# A nanobody against a helical surface of a cold-shock domain protein

An aspartate stands out on one helix of the target, a negative charge among isoleucine and leucine side chains, with lysines and arginines farther out. The target is a cold-shock DNA-binding domain protein from Actinomycetaceae, and the binder is a nanobody (VHH). All structures and binding effects described here are inferred by computation, not measured.

Target sequence: MPTGKVKFFDEKKGFGFIAGDDGAEVYFAASALPVGARVRAGTRVEFGVAETRRGPQALTVTPKAKVESLARKNRRKPEAMVPIVEDLIKILDKSSTQLRRGRYPDGGHRIAAALRALADDFDA

Starting nanobody: QLQLVESGGGLVQAGGSMRLSCAASRNIEDLLMGWHRQAPGKQRELVAKIFVGIIIYADSVKGRFTISRDNTKNTVYLQMNSLKVEDTAVYYCAALDFPELQRYWGQGTQVTVSS

Structure prediction before any mutation:
């Protein structure tokens, strides 16, 4: 499905336009939105285009989940992350010693869970 | 939530031994458990950490202190031997909850080493 950003949405008149990522501008009516959905200029959307008597129109407009925004909102502050990162460095350093001796450290799945949580915060 | 309660502190003569305990309100098997200390007028510093089979000590306590845990009792221990006046501090139990990356602290227990 095409994606783009809402160029504007007039709540009183019940319509707006999408600036598609391909450069097209596509009209949509408020009825194209999910029930209870709200959009504004800059909201990223997926949309389904159909040809109508008045030209192309987005008949379905779905705001994209703000996964990146939620991850940033929930991201730990840098100050709180420093001791966590330092602990992980020490754990990995000890793990490297065990690997040199031919074995994985006990608790590998817990180490993996911590690394995944750290990665999510870094990539937010 | 996790609550940590330290016990076992008190007064001890230099050269003596003391054992601290930290009771946790839930299972500690998945946690990075540790001890920190804070002497008057100084910053809180790491003493020891334990995570599964990985144990980490501050250089100043290596060979004298031993961290251990009993998962069946949800308790972490710090055995302190050959105590020095410089070991005088409030000792805090700490936990880091994996994968939540949430850190918890106890209220602390005073250890005083007299010459």
């Amino acid at each position: 499905m095409p994606t783009g950003k809402v160029k504007f949405f007039d709540e009183k008149k019940g319509f707006g336009f999408i600036a598609g990522d391909d450069g097209a501008e596509v009209y949509f009516a408020a009825s194209a939105l999910p029930v209870g959905a709200r959009v504004r200029a800059g909201t990223r959307v997926e949309f389904g285009v159909a040809e109508t008597r008045r030209g192309p129109q987005a008949l379905t407009v779905t705001p994209k989940a703000k996964v990146e925004s939620l991850a940033r909102k929930n991201r730990r502050k840098p100050e709180a992350m420093v001791p966590i990162v330092e602990d992980l460095i020490k754990i990995l350093d000890k793990s490297s010693t065990q690997l040199r001796r031919g074995r994985y450290p006990d608790g590998g799945h817990r180490i993996a869970a911590a690394l995944r949580a750290l990665a999510d915060d870094f990539d937010a | 939530q996790l609550q940590l309660v330290e016990s076992g502190g008190g007064l001890v003569q230099a050269g003596g031994s003391m054992r601290l305990s930290c009771a946790a309100s839930r299972n500690i098997e998945d946690l990075l458990m540790g001890w920190h200390r804070q002497a008057p007028g100084k910053q809180r510093e790491l003493v020891a950490k334990i995570f599964v089979g990985i144990i980490i000590y501050a250089d100043s306590v290596k060979g004298r202190f031993t961290i251990s845990r009993d998962n069946t009792k949800n308790t972490v221990y710090l055995q302190m031997n050959s105590l020095k006046v410089e070991d005088t501090a409030v000792y805090y139990c700490a936990a880091l909850d994996f994968p939540e990356l949430q850190r918890y602290w106890g209220q602390g227990t005073q250890v005083t080493v007299s010459s």

Numbering is sequential along each chain and follows no antibody scheme. Each round mutates the current lead, initially the starting nanobody, and is judged against it.

## 1. I55A/F98E

In the binder's CDR2, I55 only grazes target K94, while F98 in CDR3 rests against target L88 and A114. The variant comes out behind in the prediction and is dropped. It has no reliable pose, but placing a carboxylate among hydrophobic side chains is a likely cost.

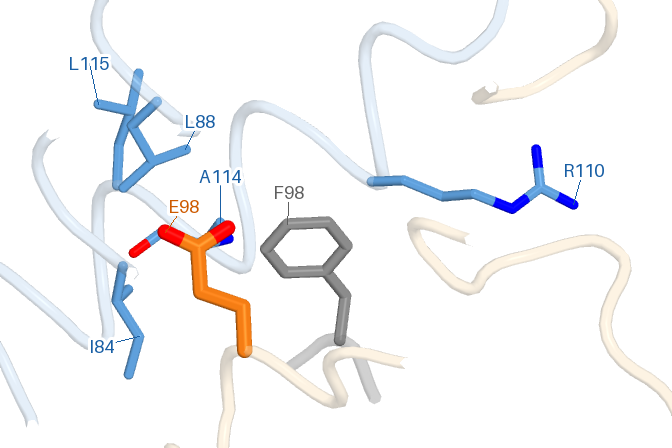
F98E, overlaid on the earlier design's pose near target I84, L88 and A114, with the old side chain gray, the new one orange and target residues blue. The close-ups each come from a single predicted structure, whose polar contacts are dashed; the text follows the consensus of the predictions, so the two can differ.

## 2. E29R/L96F

E29 in CDR1 brushes target R110, and L96 in CDR3 lies against target I84. The modelled interaction gets weaker, so the lead stays. With no dependable pose, the reasons are conjecture: arginine may repel R110, and phenylalanine may crowd the helix.

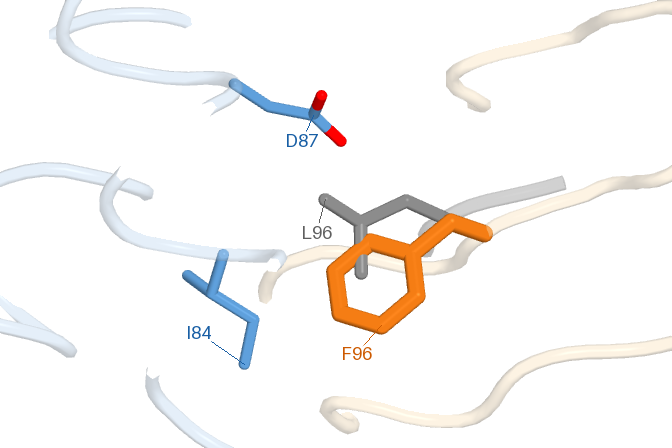
L96F beside target I84 and D87.

## 3. I56E/R103Y

The binder's I56 in CDR2 touches target K90 and K94, and its R103 in CDR3 forms a salt bridge with the helix aspartate, D87. Predicted binding is about the same, and neither mutation is kept. E56 pairs with K90, while Y103 hydrogen-bonds to D87 and meets target P83 and I84. The new contacts seem roughly to replace the old.

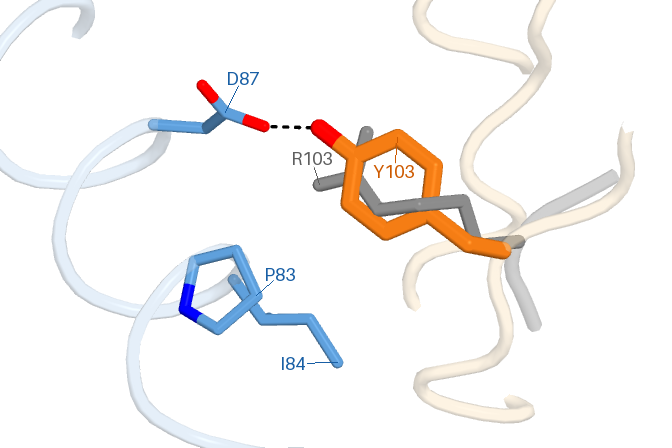
R103Y with target P83, I84 and D87.

## 4. L32P/F98Y

L32 in CDR1 sits against target D87, and F98 against target L88 and A114. The pair is predicted to weaken binding and is set aside. No trustworthy pose emerges. Proline may distort the backbone, and tyrosine may bring a hydroxyl into nonpolar surroundings.

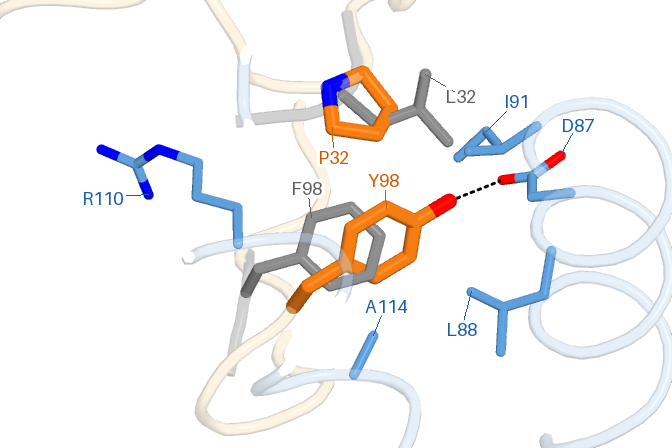
F98Y and L32P near target D87, L88, I91 and A114.

## 5. E29D/K49G

E29 makes only glancing contact with target R110, whereas K49 in CDR2 forms a salt bridge with target D87. The variant comes out about level in the prediction, leaving the lead unchanged. Neither new residue holds a steady contact, but binder F51, I56 and F98 pick up contacts with target G107, I91 and R110, respectively. These may offset the lost salt bridge.

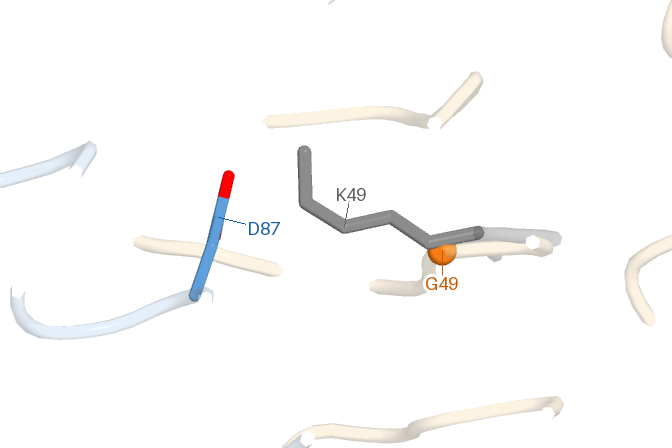
K49G opposite target D87.

## 6. F51I/I54M

In CDR2, F51 nestles among target I91, R110 and I111, and I54 leans on target K94. The result is a poorer predicted binder and is discarded. Its placement is uncertain. Isoleucine plausibly fills less space than the ring, though methionine could share the blame.

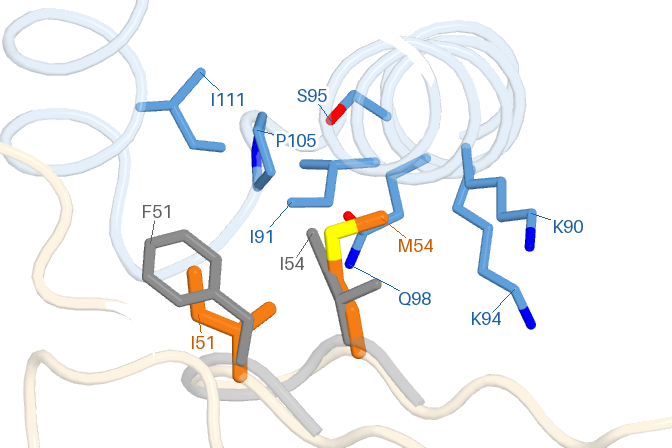
I54M and F51I among target I91, K94, Q98 and I111.

## 7. I55M/L101T

I55 skims target K94. L101 in CDR3 touches target R76, I84 and A117, and its backbone hydrogen-bonds to R76. These mutations are predicted to diminish binding, and the lead stands. There is no firm pose to inspect, but small, polar threonine probably covers this patch less well than leucine.

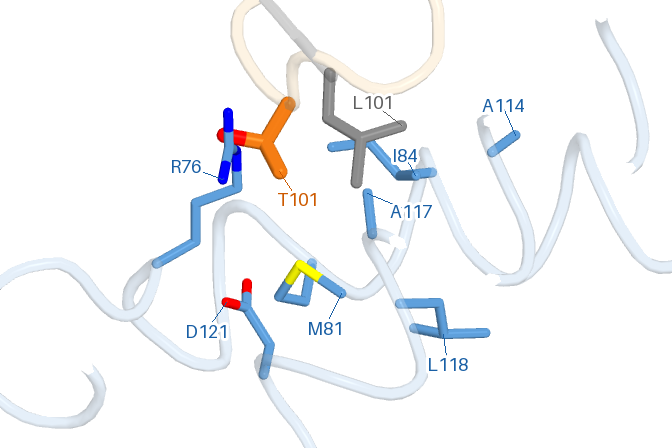
L101T, overlaid on the earlier design's pose near target R76, I84 and A117.

## 8. V52I/L101F

V52 in CDR2 meets the target loop at D106 and G107, while L101 lies by target R76, I84 and A117. Enlarging both puts the variant behind in the prediction, and it is not retained. Crowding at either site is possible, although no reliable pose is available to show it.

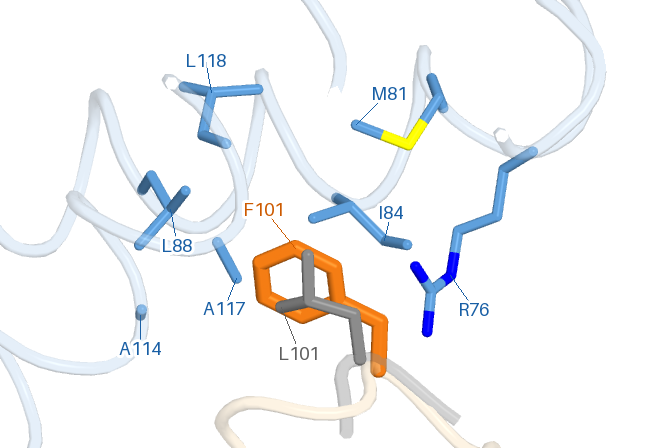
L101F amid target R76, M81, I84 and A117.

## 9. K49R/L96K

K49 pairs with target D87, and L96 contacts target I84. The modelled interaction gets weaker, and both mutations are dropped. The binding geometry is unresolved. One possibility is that a long, charged lysine fits poorly beside I84, even with an aspartate nearby.

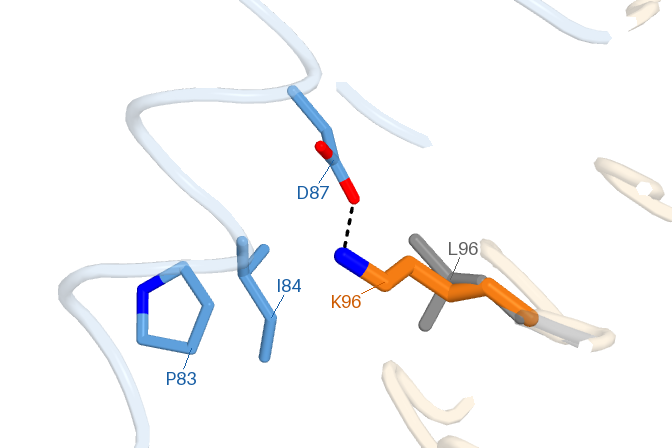
L96K next to target P83, I84 and D87.

## 10. F98E/P99K

These CDR3 neighbours face the target's helices, F98 at L88 and A114, and P99 at A113. Replacing them gives a poorer predicted binder, so the lead holds. No convincing pose is found. F98E now appears in two losing pairs, which suggests that the ring matters without isolating its effect.

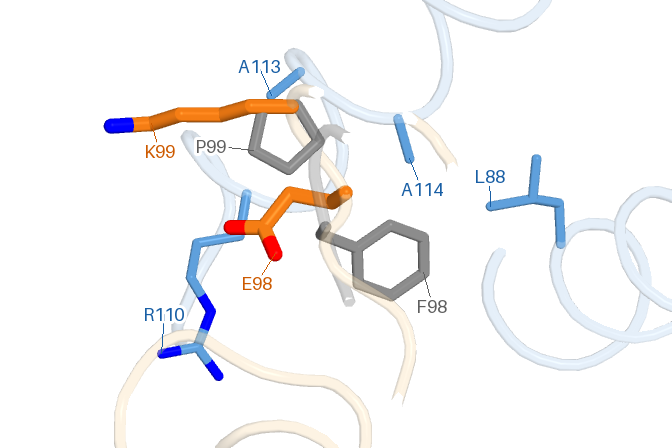
F98E and P99K with target L88, R110, A113 and A114.

## 11. D30E/I54E

D30 in CDR1 lies against target R110 in a salt bridge, and I54 touches target K94. The two glutamates are predicted to weaken binding and are not kept. Without a credible pose the cause is unclear, but nearby positive charges apparently do not guarantee that an acidic side chain helps.

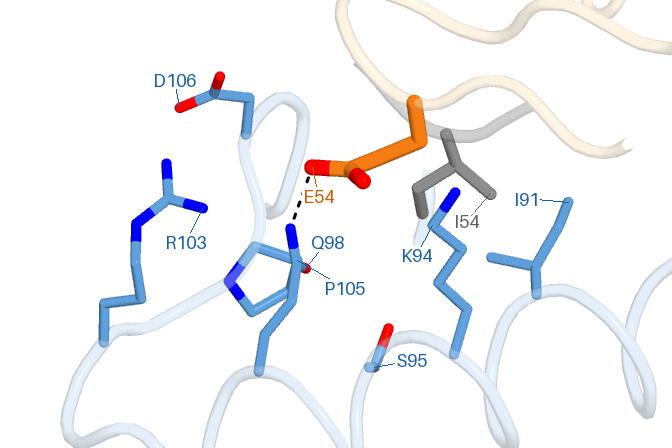
I54E near target I91, K94, Q98 and R103.

## 12. F51H/L101I

F51 contacts target I91, R110 and I111, and L101 contacts target R76, I84 and A117. This variant comes out behind in the prediction and is abandoned. It cannot be placed with confidence. Histidine's polarity or isoleucine's branching near the backbone could each spoil a hydrophobic fit.

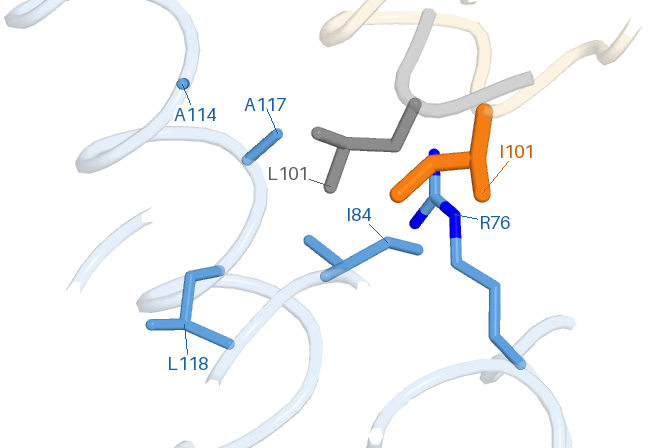
L101I beside target R76, I84, A114 and A117.

## 13. G53D

G53 in CDR2 has no side chain and no lasting contact with the target. Aspartate here is predicted to strengthen binding, and the variant becomes the current lead. D53 hydrogen-bonds to target Q98 and rests against target D106. Because the mutation comes alone, the gain belongs to it. The added contacts presumably outweigh repulsion between the two aspartates.

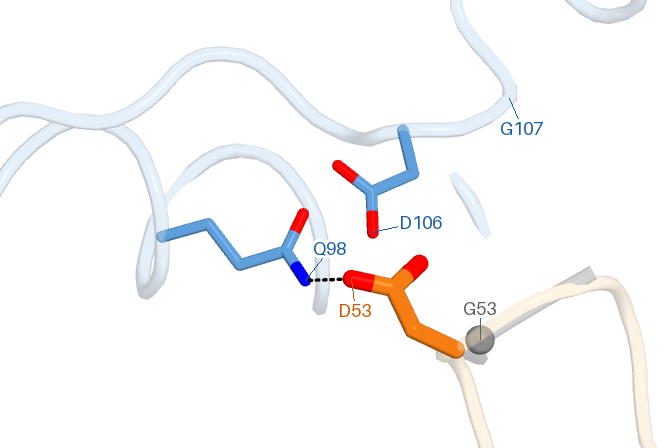
G53D with target Q98, D106 and G107.

## 14. V52I/L101Y

In the current lead, V52 touches target D106 and G107, and L101 touches target R76, I84, A114 and A117. The modelled interaction gets weaker, so the G53D design stays.

Yet both residues gain contacts. I52 reaches target R110, while Y101 meets target M81 and hydrogen-bonds to the backbone of A114 and L118. Elsewhere, binder L46 loses touch with target K90. As in round 8, extra bulk may disturb the fit, though the contacts alone do not explain the result.

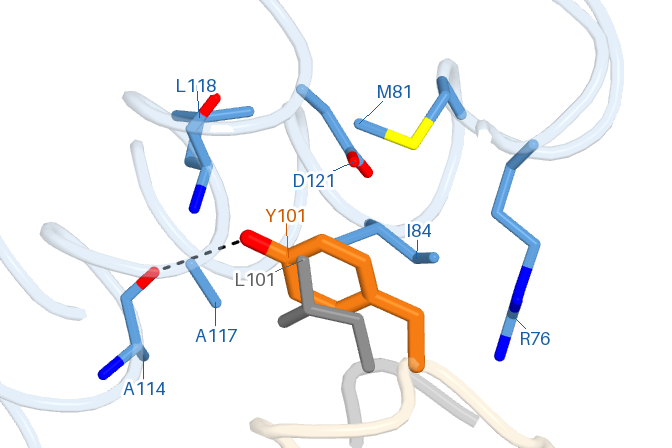
L101Y among target R76, M81, I84, A114, A117 and L118.

## 15. D30N/L96S

D30 holds its salt bridge to target R110, while L96 now only brushes target I84 and D87. Together the mutations are predicted to boost binding, and both join G53D in the current lead.

N30 hydrogen-bonds to R110, and binder E29 takes over the salt bridge. S96 donates a hydrogen bond to D87, and binder D53 gains one to the backbone of target D106. This polar network may more than repay the contacts that binder K49 and L101 lose. Neither mutation can be credited alone.

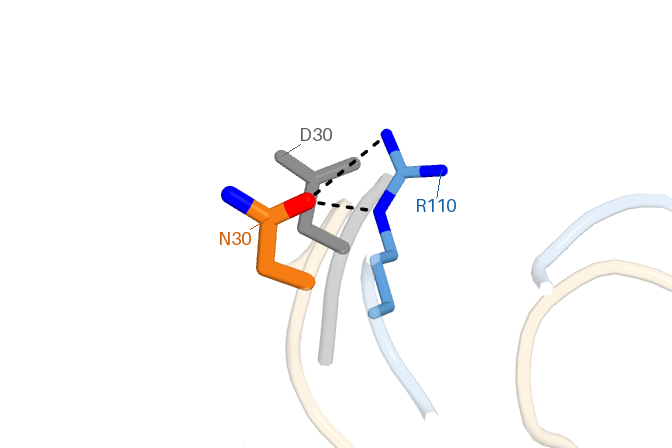
D30N facing target R110.

## 16. V52D/S96G

V52 lies against target G107 and R110, and S96 hydrogen-bonds to target D87. The variant comes out far behind in the prediction and is rejected. It has no settled pose. Glycine removes the hydroxyl that reaches D87, and another aspartate beside binder D53 may concentrate too much negative charge near target D106.

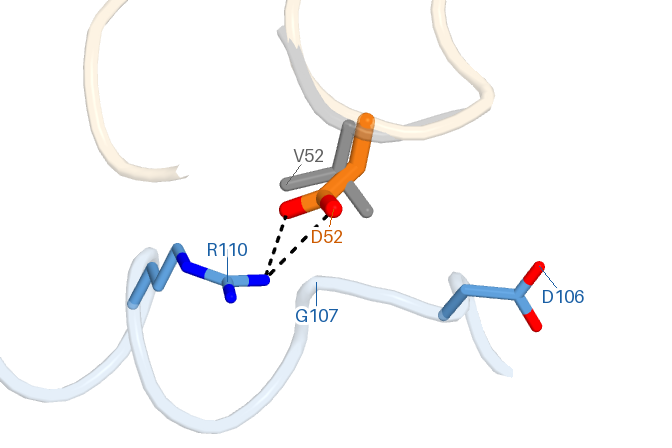
V52D near target D106, G107 and R110.

## 17. P99N/Q102R

In CDR3, P99 now scarcely reaches target A117, and Q102 hydrogen-bonds to target R76. The variant is a better predicted binder and becomes the current lead. N99 has no persistent contact, and R102 lies against R76 despite their like charges. These contacts do not readily explain the gain. Arginines can stack, and removing proline may let the loop settle differently, but both ideas are speculative.

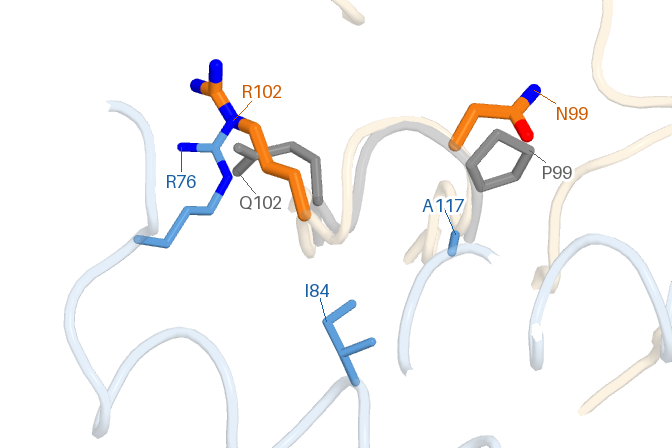
Q102R and P99N with target R76, I84 and A117.

## The resulting design

The best design overall is that of round 17, which carries D30N/G53D/L96S/P99N/Q102R. It is a far better predicted binder than the start, and its interface is modelled with confidence.

Final sequence: QLQLVESGGGLVQAGGSMRLSCAASRNIENLLMGWHRQAPGKQRELVAKIFVDIIIYADSVKGRFTISRDNTKNTVYLQMNSLKVEDTAVYYCAASDFNELRRYWGQGTQVTVSS

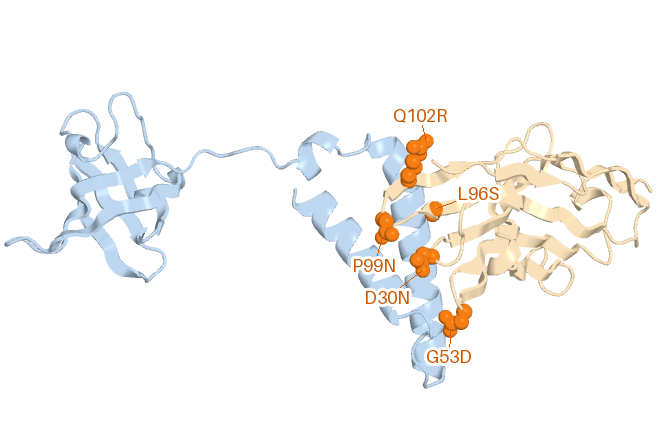
The whole final complex, with the target pale blue, the binder pale orange and side chains that differ from the start as orange spheres.

## What this target wants from a binder

The predictions favor a hydrophobic centre built on three binder residues. F51 covers target I91 and I111, F98 lies among I84, L88, I91 and A114, and L101 meets M81, I84 and A117. Every variant that replaces one of them falls behind, although each also carries a second mutation. Compact V52 against the target loop and I54 against target K94 seem worth keeping on similar evidence.

Around this centre, the predictions favor well-placed polar groups. The clearest is binder D53, which reaches target Q98 and, in the final model, target R103. Binder E29 and N30 share target R110, while binder K49, S96 and R103 surround target D87. Binder N99 and R102 are favored as a pair. Positions 49, 56 and 103 of the binder tolerate some change.

The substitutions to avoid, on these predictions, are polar or charged groups in the hydrophobic centre, extra bulk at binder positions 52, 96 and 101, and an acid at 52 combined with loss of the hydroxyl at 96.